Student: How does an antibody grip a helical surface where charges such as glutamate and arginine lie among greasy side chains? Burying a charge costs water contacts, so it needs a partner.

Tutor: That is the problem at this site on a globin from Sandarakinorhabdus sp. Every structure and outcome here is a model's prediction, plausible but untested by experiment.

Student: The target is: MTHRDALEASLELAIARNGDPQPAIYARLFALHPAMEAEFWRDTSGRIRGEMLARSFEMLPDLAAPHAPDGGQEIQGWGGAFLSTEAVTHEAYGIPRRVFADFLPIVAAVIRDSCGAGFTPAMAAAWNTVLARGLAVLAGLPMR

The starting antibody Fv, numbered sequentially along each chain, is: VH: QVQLQQSGAELVRPGTSVKISCKASGYTSTNPAIGWVKQRPGHGLEWIGDIVFGNGSTNYNEKFKGKATLTADTSSSTAYMQLSSLTSEDSAVYFCATTRLLKSYWGQGTTLTVSS VL: DIQMTQSSSSFSVSLGDRTTITCKASEDISGNLAWFQQKPGNAPRLLISGASNLQTGVPSRFSGSGSGKDYTLSITSLQTEDVATYYCQQKKSLQQTFGGGTKLEIK

The predicted pose of the binder on its target:
């Protein structure tokens, strides 16, 4: 079983048993970063938040997948490149990188809680890998 | 693309059992969760339970414990629902459903008729 | 169990009009609400998850809102293909429940 497979399984189980994690994820993010709520004041329908989360769910399995480095230090596939781009773009709009550093652990915690007893050691290992790789991507971005 | 194909319609007598299948295709061999939903004519939708492939973890609606038994065969990507001690109240359309990356996929439904 | 109540079993509306379907939970479900559309002979189709997250391929005339116990599905500029029954669903608890459904008809 690959980390990609285990991570996808955790997302599917969480949604099957507890539905769309969007409200729980953004509630925790806004509690930690109240200024972020101002960035979503135009998103009255929740569509923008939903699109951001959906793209994250496409990115996370790719970030968990093995991307063997060809002699370089980068472990980026499509998911890592997407995370880099989103972090830089949002920083230009005033959203600090630490918000992205907090977003990924919040998502992991919400998914684990939603899986409940069905959250396996393989899922935990996959999420630990994704968090480490996500933090490494963010740490590799140019300093502000 | 994920697709769910259910077994065909069933006509059965009261007091017997039936097993409905739901074959999943178009996804990797991960451990997806397959849910089951009952719909009687003139009634709404009722959630029955779900099962995770691989480890067989189940979550049942308390109303259906003892009525429905969910199983899965990971090697064939097929989930099963067995309904026991059938009565006319079990006559319904039964759907299987799953999610993938926040998208919902449903089987075509299996009509069960319990008739003397 | 969390009871989900859709107060109207059916609506008759005119093409092009705005319509609103409501769903009330017996306790706070914190936005953990989905809306489904079902046409006769078909499986349900997910329209909205997380109270307000519009699913890919669903027309933008559909929207969802609400919090706590009270939730709303809105359809602007009603089309003929929108004739269906609409169900809400909560997954806040492991005992998932659906509303009774609201049938939308054209005058």
């Amino acid at each position: 079983m690959t980390h990609r497979d285990a991570l996808e399984a955790s997302l599917e189980l969480a949604i099957a048993r507890n539905g769309d994690p969007q409200p729980a994820i953004y509630a925790r993010l806004f509690a930690l970063h109240p200024a972020m709520e101002a960035e979503f004041w135009r998103d009255t329908s929740g569509r923008i938040r939903g699109e951001m989360l959906a793209r994250s769910f496409e990115m996370l399995p790719d970030l968990a997948a093995p991307h063997a480095p060809d002699g370089g230090q980068e472990i980026q596939g499509w998911g890592g490149a997407f995370l880099s781009t989103e972090a830089v773009t949002h920083e230009a709009y005033g959203i600090p990188r630490r918000v992205f550093a907090d977003f990924l652990p919040i998502v992991a915690a919400v998914i684990r809680d939603s899986c409940g007893a069905g959250f396996t050691p393989a899922m935990a290992a996959a999420w630990n890998t994704v968090l480490a790789r996500g933090l490494a991507v963010l740490a590799g971005l140019p300093m502000r | 693309q994920v697709q769910l194909q259910q077994s065909g319609a069933e006509l059965v007598r009261p007091g017997t059992s039936v097993k409905i299948s739901c074959k999943a295709s178009g996804y990797t061999s991960t451990n997806p969760a397959i849910g089951w939903v009952k719909q009687r004519p003139g009634h709404g939708l009722e959630w029955i339970g779900d099962i995770v492939f691989g480890n067989g973890s189940t979550n049942y609606n308390e109303k259906f414990k003892g009525k429905a038994t969910l199983t899965a065969d990971t090697s064939s990507s097929t989930a099963y629902m067995q309904l026991s001690s059938l009565t006319s109240e079990d006559s319904a359309v039964y759907f299987c459903a799953t999610t993938r990356l926040l998208k919902s996929y449903w089987g075509q439904g299996t009509t069960l008729t319990v008739s003397s | 169990d969390i009871q989900m109540t859709q107060s109207s079993s059916s609506f008759s509306v005119s093409l092009g009009d705005r319509t609103t379907i409501t769903c009330k939970a017996s306790e706070d479900i914190s936005g953990n609400l989905a809306w489904f559309q079902q046409k006769p002979g078909n499986a349900p189709r997910l329209l909205i998850s997380g109270a307000s997250n519009l699913q890919t391929g669903v027309p933008s005339r559909f929207s969802g809102s609400g919090s706590g116990k009270d939730y709303t599905l809105s359809i602007t500029s009603l089309q003929t293909e929108d004739v269906a029954t609409y169900y809400c669903q909560q997954k806040k608890s492991l005992q998932q429940t659906f509303g009774g459904g609201t049938k939308l008809e054209i005058k």

Take heavy-chain Leu102 to Gly with light-chain Gln96 to Asn. The leucine rests against target Ile15, Asp20, Ala54 and Phe57; the glutamine hydrogen-bonds to target Ala16's backbone. Is predicted binding stronger or weaker?

Tutor: Much weaker, and the model finds no reliable pose. Glycine probably leaves a hydrophobic gap and asparagine may fall short, but their effects cannot be separated.

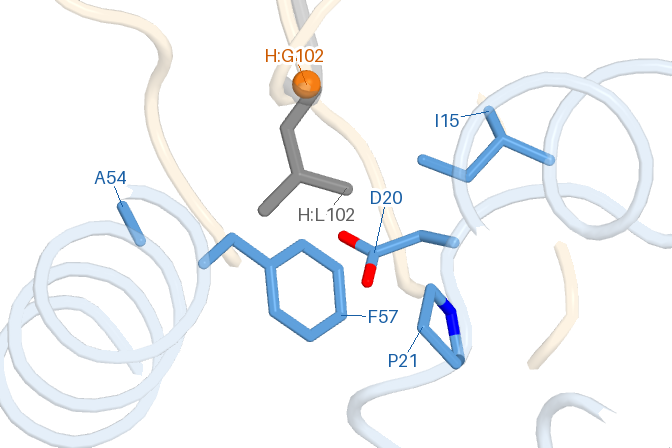
Heavy-chain Leu102 to Gly, overlaid on the earlier pose near target Ile15, Ala54 and Phe57, with old side chain gray, new orange and target blue. Only one of the repeated predictions is pictured each time, with dashes for its possible hydrogen bonds; the description keeps to bonds found in a majority of the models.

Student: Does heavy-chain Leu102 to Ser alone, at that same patch, give a worse predicted binder than the running best?

Tutor: Yes, worse. Serine makes no lasting contact, and some bonds elsewhere disappear. The patch seems to need nonpolar bulk.

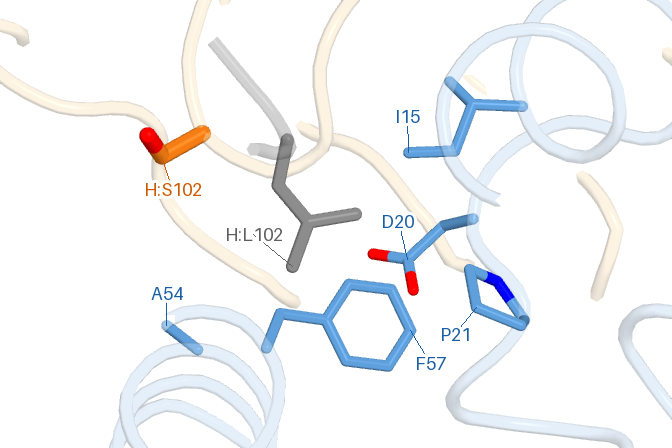
Heavy-chain Leu102 to Ser near target Ile15, Ala54 and Phe57.

Student: Heavy-chain Pro32 grazes target Glu12. Is modelled binding worse or better with Pro32 to Tyr?

Tutor: Worse. Tyrosine also just brushes that glutamate, while heavy-chain Asn31 gains a contact and Thr30 loses one. The contacts leave the drop unexplained.

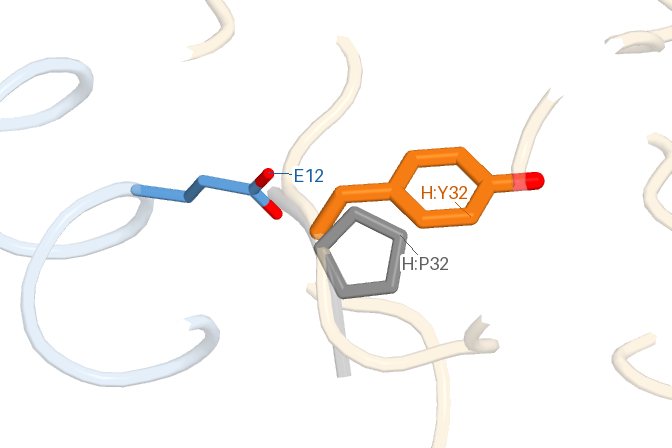
Heavy-chain Pro32 to Tyr near target Glu12.

Student: Consider heavy-chain Thr58 to Ile with light-chain Ser93 to Asp. Both originals skim target Arg17. Which word fits the prediction, stronger or weaker?

Tutor: Weaker. Isoleucine still skims the arginine, and aspartate only brushes target Asn18. Despite gains elsewhere, heavy-chain Leu101 leaves target Phe57 and heavy-chain Arg100 leaves target Glu8, suggesting an unfavorable shift.

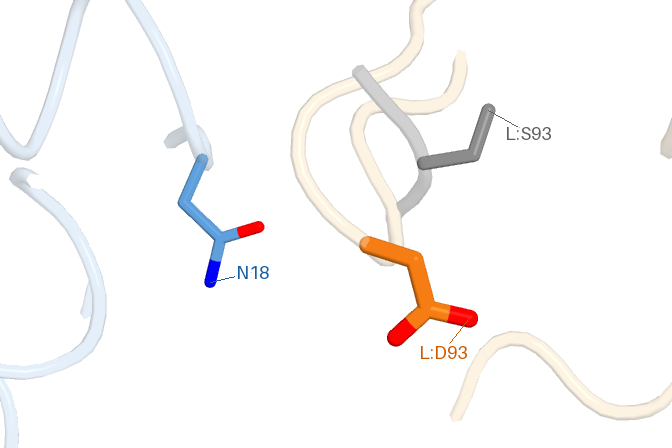
Light-chain Ser93 to Asp near target Asn18.

Student: Heavy-chain Ser57 hydrogen-bonds to target Arg17. After Ser57 to Asp, is the mutant expected to bind worse than the running best?

Tutor: No, better, so it becomes the running best. Aspartate forms a salt bridge with that arginine, which heavy-chain Asp50 already pairs with and now also presses against. Charge complementarity likely explains the gain.

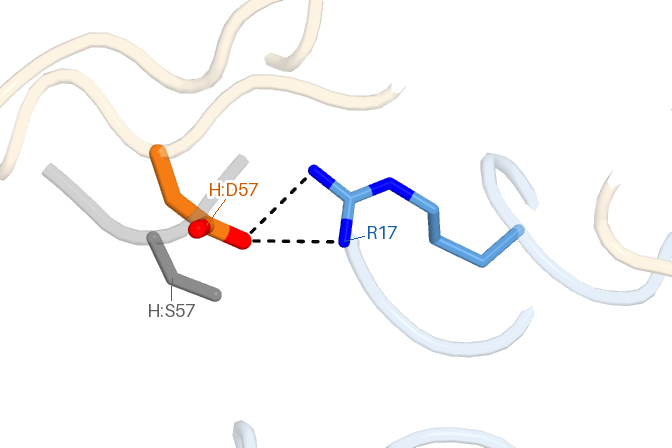
Heavy-chain Ser57 to Asp near target Arg17.

Student: Heavy-chain Leu101 lies against target Phe57. Is predicted binding worse or better with Leu101 to Arg?

Tutor: Worse. Arginine pairs with target Glu8 and makes a backbone hydrogen bond with Glu12, but gives up Phe57. Other contacts go too, so the new bonds apparently cannot repay the losses.

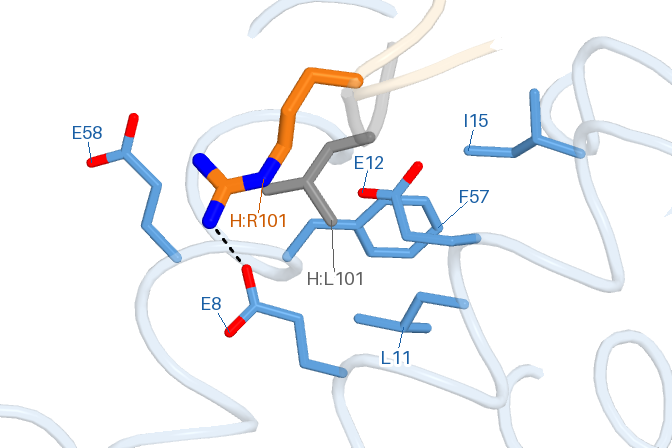
Heavy-chain Leu101 to Arg near target Glu8, Glu12 and Phe57.

Student: Light-chain Thr56 has no persistent target contact. Is the Thr56 to Gly mutant's computed binding stronger or weaker?

Tutor: Neither; about equal, and it is not kept. Glycine makes no persistent contact either, so this position probably contributes little.

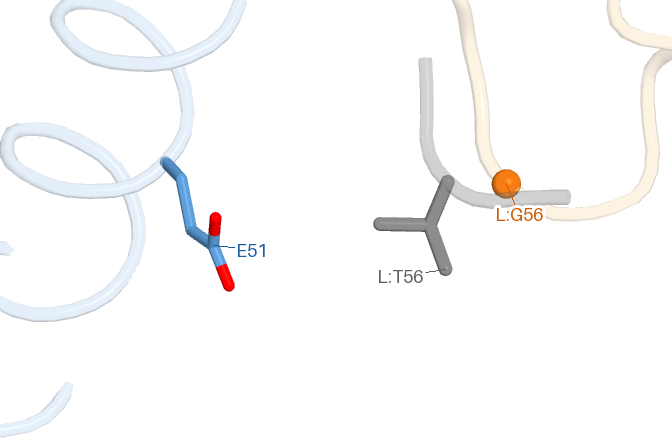
Light-chain Thr56 to Gly near target Glu51.

Student: Light-chain Gly50 lightly touches target Asp20 and Pro23. Does Gly50 to Asn make a worse predicted binder than the running best?

Tutor: Yes, far worse. Asparagine presses on both, while heavy-chain contacts rearrange, losing target Glu8 and Ala54. A side chain here may wedge the partners out of position.

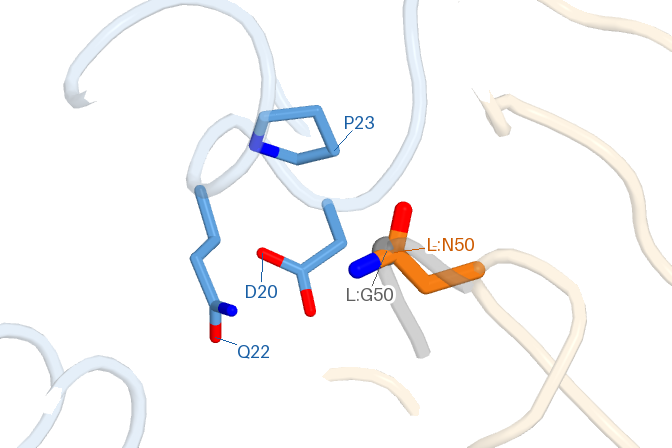
Light-chain Gly50 to Asn near target Asp20, Gln22 and Pro23.

Student: Take heavy-chain Ser29 to Ile and Phe53 to Pro. The serine hydrogen-bonds to target Glu12; the phenylalanine has no regular contact. Is modelled binding worse or better?

Tutor: Neither; essentially unchanged, so the running best stands. Neither newcomer holds the target, and heavy-chain Arg100 loses its salt bridges. New packing by heavy-chain Asn31 and Pro32 on target Glu12 may compensate.

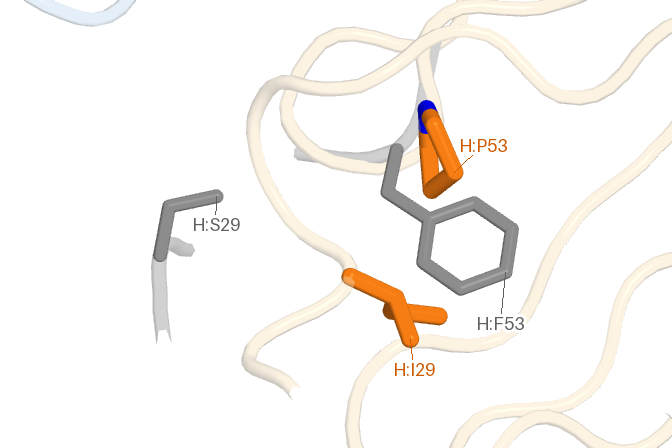
Heavy-chain Ser29 to Ile and Phe53 to Pro, with the old binder overlaid on the new pose and no target residue close enough to draw.

Student: Now pair heavy-chain Ser29 to Ile with Arg100 to Met. The serine bonds to target Glu12, and the arginine bridges Glu8 and Glu12. Stronger or weaker, by prediction?

Tutor: Much weaker, with no trustworthy pose. Ile29 is tolerated in the previous mutant, so suspicion falls on removing a positive charge beside the glutamates. That is uncertain, since the previous mutant also loses those bridges.

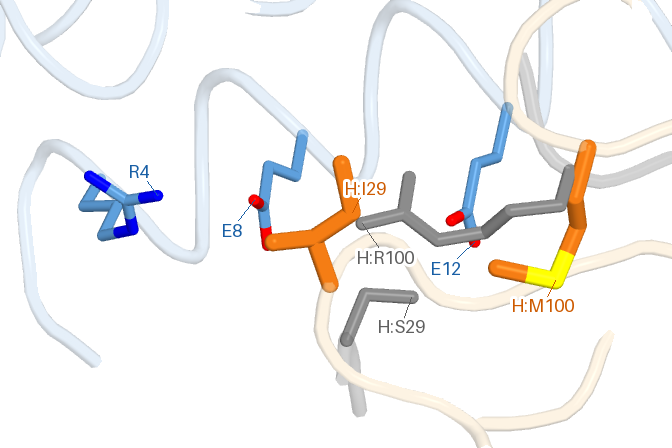
Heavy-chain Arg100 to Met and Ser29 to Ile, overlaid on the earlier pose near target Arg4, Glu8 and Glu12.

Student: Heavy-chain Pro32 grazes target Glu12, and heavy-chain Leu101 meets target Phe57. With Pro32 to Arg and Leu101 to Phe, is expected binding worse than the running best's?

Tutor: Yes, worse. Arginine pairs with target Glu12 and touches Ala9, while the new ring lies against target Glu8 and Glu12. Heavy-chain Leu102 loses target Ala54 and Phe57, which may outweigh the added salt bridge.

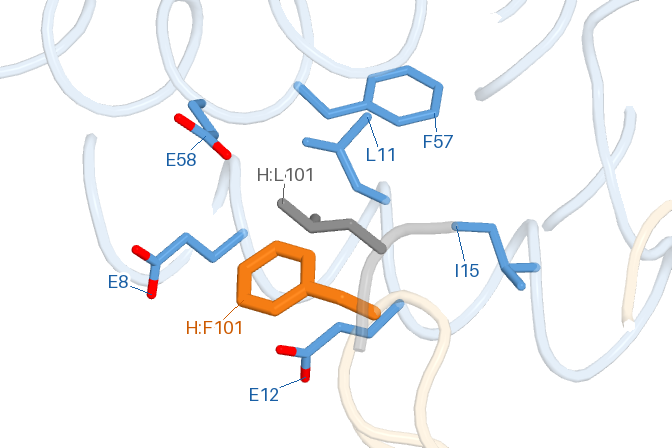
Heavy-chain Leu101 to Phe near target Glu8, Glu12 and Phe57.

Student: What about heavy-chain Leu101 to Phe with light-chain Ser93 to Asn? The originals meet target Phe57 and skim target Arg17, respectively. Is the prediction worse or better?

Tutor: Worse. Asparagine gains a backbone hydrogen bond with target Asn18, but the ring merely brushes target Glu12. Both Phe101 mutants abandon target Phe57, hinting at a poor fit, though neither isolates the substitution.

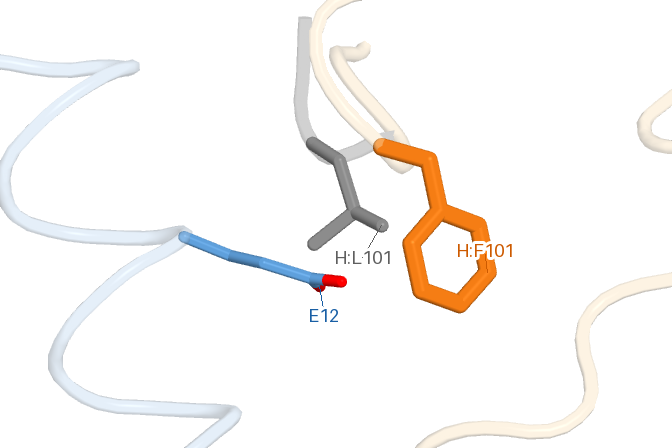
Heavy-chain Leu101 to Phe near target Glu12, with the old binder overlaid on the new pose.

Student: Combine heavy-chain Leu101 to Arg with light-chain Asn32 to Arg. The leucine contacts target Phe57; the asparagine hydrogen-bonds to target Asn18's backbone. Is computed binding stronger or weaker?

Tutor: Stronger, and both substitutions join the running best. Light-chain Arg32 hydrogen-bonds to target Asn18, Ser114 and Asp20's backbone. Heavy-chain Arg101 now keeps target Phe57 while bridging Glu8 and Glu58. Since Arg101 alone fares worse, Arg32 seems to make the difference, through its long, donor-rich side chain or by helping Arg101 settle.

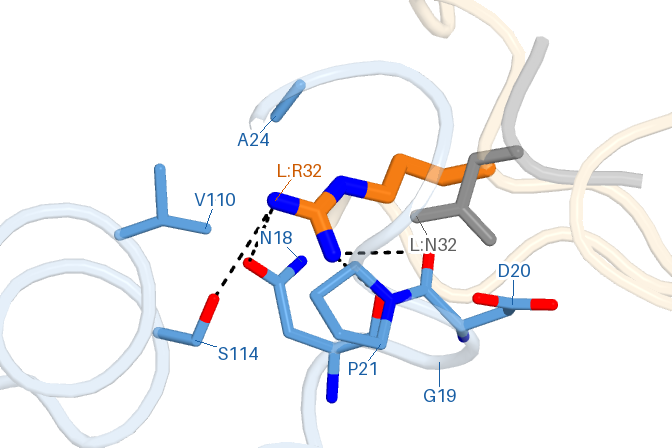
Light-chain Asn32 to Arg near target Asn18, Asp20 and Ser114.

Student: Take heavy-chain Ala33 to Val with light-chain Asn53 to Arg. The alanine grazes target Ala16; the asparagine hydrogen-bonds to target Asp20 and Gln22. Is this a worse predicted binder than the running best?

Tutor: No, better, and both are carried forward. Valine nestles against target Leu13 and Ala16. Arginine forms a salt bridge with target Asp20 and lies along Gln22 and Gly50. Added hydrophobic contact and charge pairing could each help; their shares are unknown.

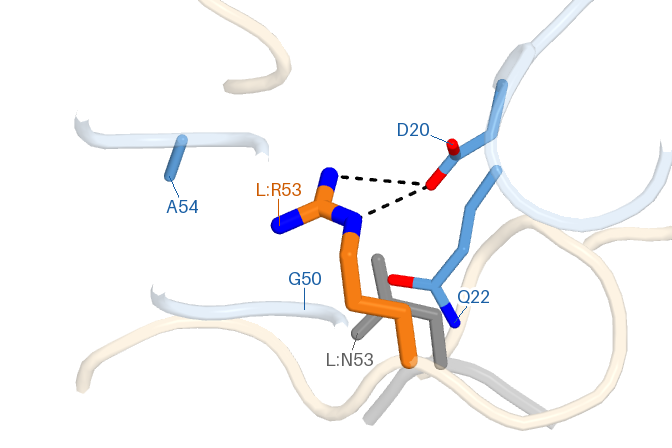
Light-chain Asn53 to Arg near target Asp20, Gln22 and Gly50.

Student: Heavy-chain Asn59 leans on target Arg17, and heavy-chain Thr99 on target Ile15. Is modelled binding worse or better with Asn59 to Leu and Thr99 to Tyr?

Tutor: Neither; about the same, so they are not kept. Each retains its partner, and the extra bulk apparently adds little.

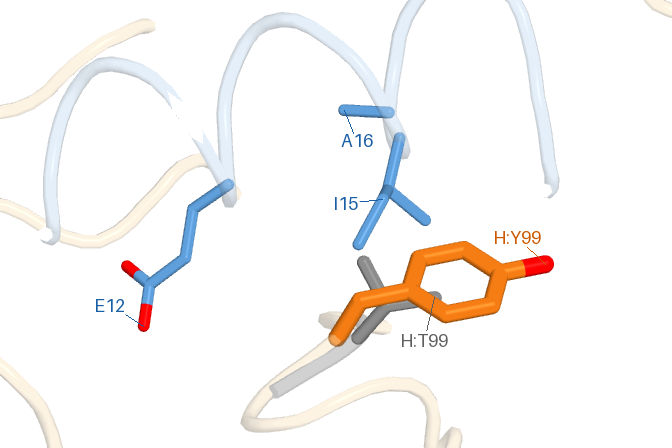
Heavy-chain Thr99 to Tyr near target Glu12, Ile15 and Ala16.

Student: Consider light-chain Arg32 to Lys and Gly50 to Tyr. The arginine bonds to target Asn18, Asp20 and Ser114; the glycine skims target Asp20 and Pro23. Is predicted binding stronger or weaker?

Tutor: Much weaker. Lysine bonds only to target Asn18, tyrosine presses on Asp20 and Pro23, and light-chain Lys91 loses its bonds to the backbone of target Ile15 and Ala16. Crowding would fit the Asn50 result, though lysine may share the blame.

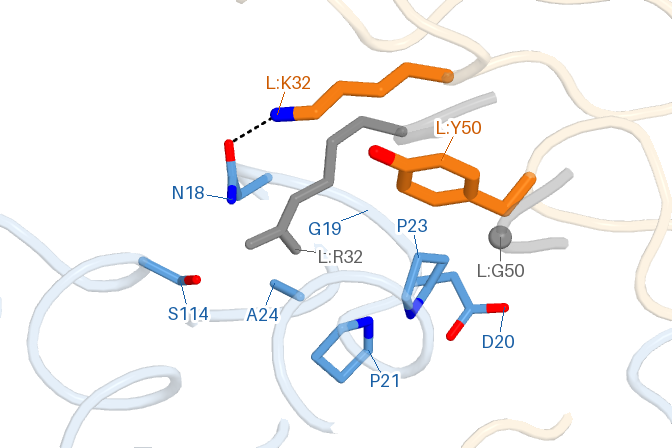
Light-chain Arg32 to Lys and Gly50 to Tyr near target Asn18, Asp20, Pro23 and Ser114.

Student: Which design is best overall?

Tutor: The one with heavy-chain Val33, Asp57 and Arg101 and light-chain Arg32 and Arg53. It has a confidently modelled interface and is predicted to bind far better than the start.

Its sequence is: VH: QVQLQQSGAELVRPGTSVKISCKASGYTSTNPVIGWVKQRPGHGLEWIGDIVFGNGDTNYNEKFKGKATLTADTSSSTAYMQLSSLTSEDSAVYFCATTRRLKSYWGQGTTLTVSS VL: DIQMTQSSSSFSVSLGDRTTITCKASEDISGRLAWFQQKPGNAPRLLISGASRLQTGVPSRFSGSGSGKDYTLSITSLQTEDVATYYCQQKKSLQQTFGGGTKLEIK

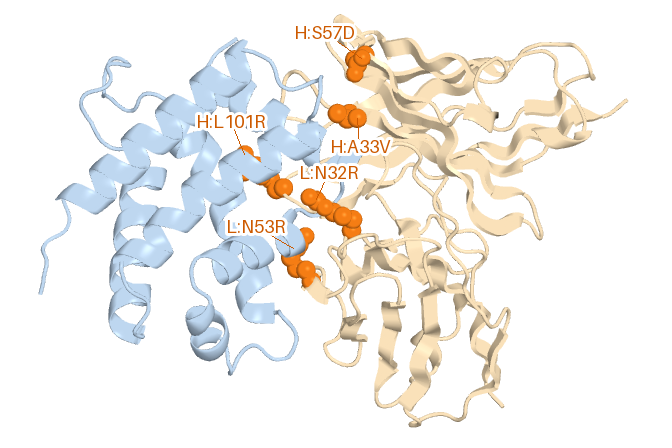
The final complex, target pale blue and binder pale orange, with side chains that differ from the start as orange spheres.

Student: So what does this target want?

Tutor: The predictions favor leucine at heavy-chain 102, against target Ile15, Leu53, Ala54 and Phe57, and aspartates at heavy-chain 50 and 57 around target Arg17. They favor arginine at light-chain 32, bonding to target Asn18, Asp20 and Ser114, and probably at heavy-chain 100, facing target Glu8. Heavy-chain Arg101 is favored only alongside light-chain Arg32, and heavy-chain Val33 and light-chain Arg53 are supported as a pair. Light-chain Lys91 and Gln96 hold the target's backbone in the final model.

The predictions disfavor shrinking heavy-chain Leu102, aromatic rings at heavy-chain 32 and probably 101, and replacing light-chain Gly50 with something bulkier. New salt bridges look most useful when the hydrophobic packing survives.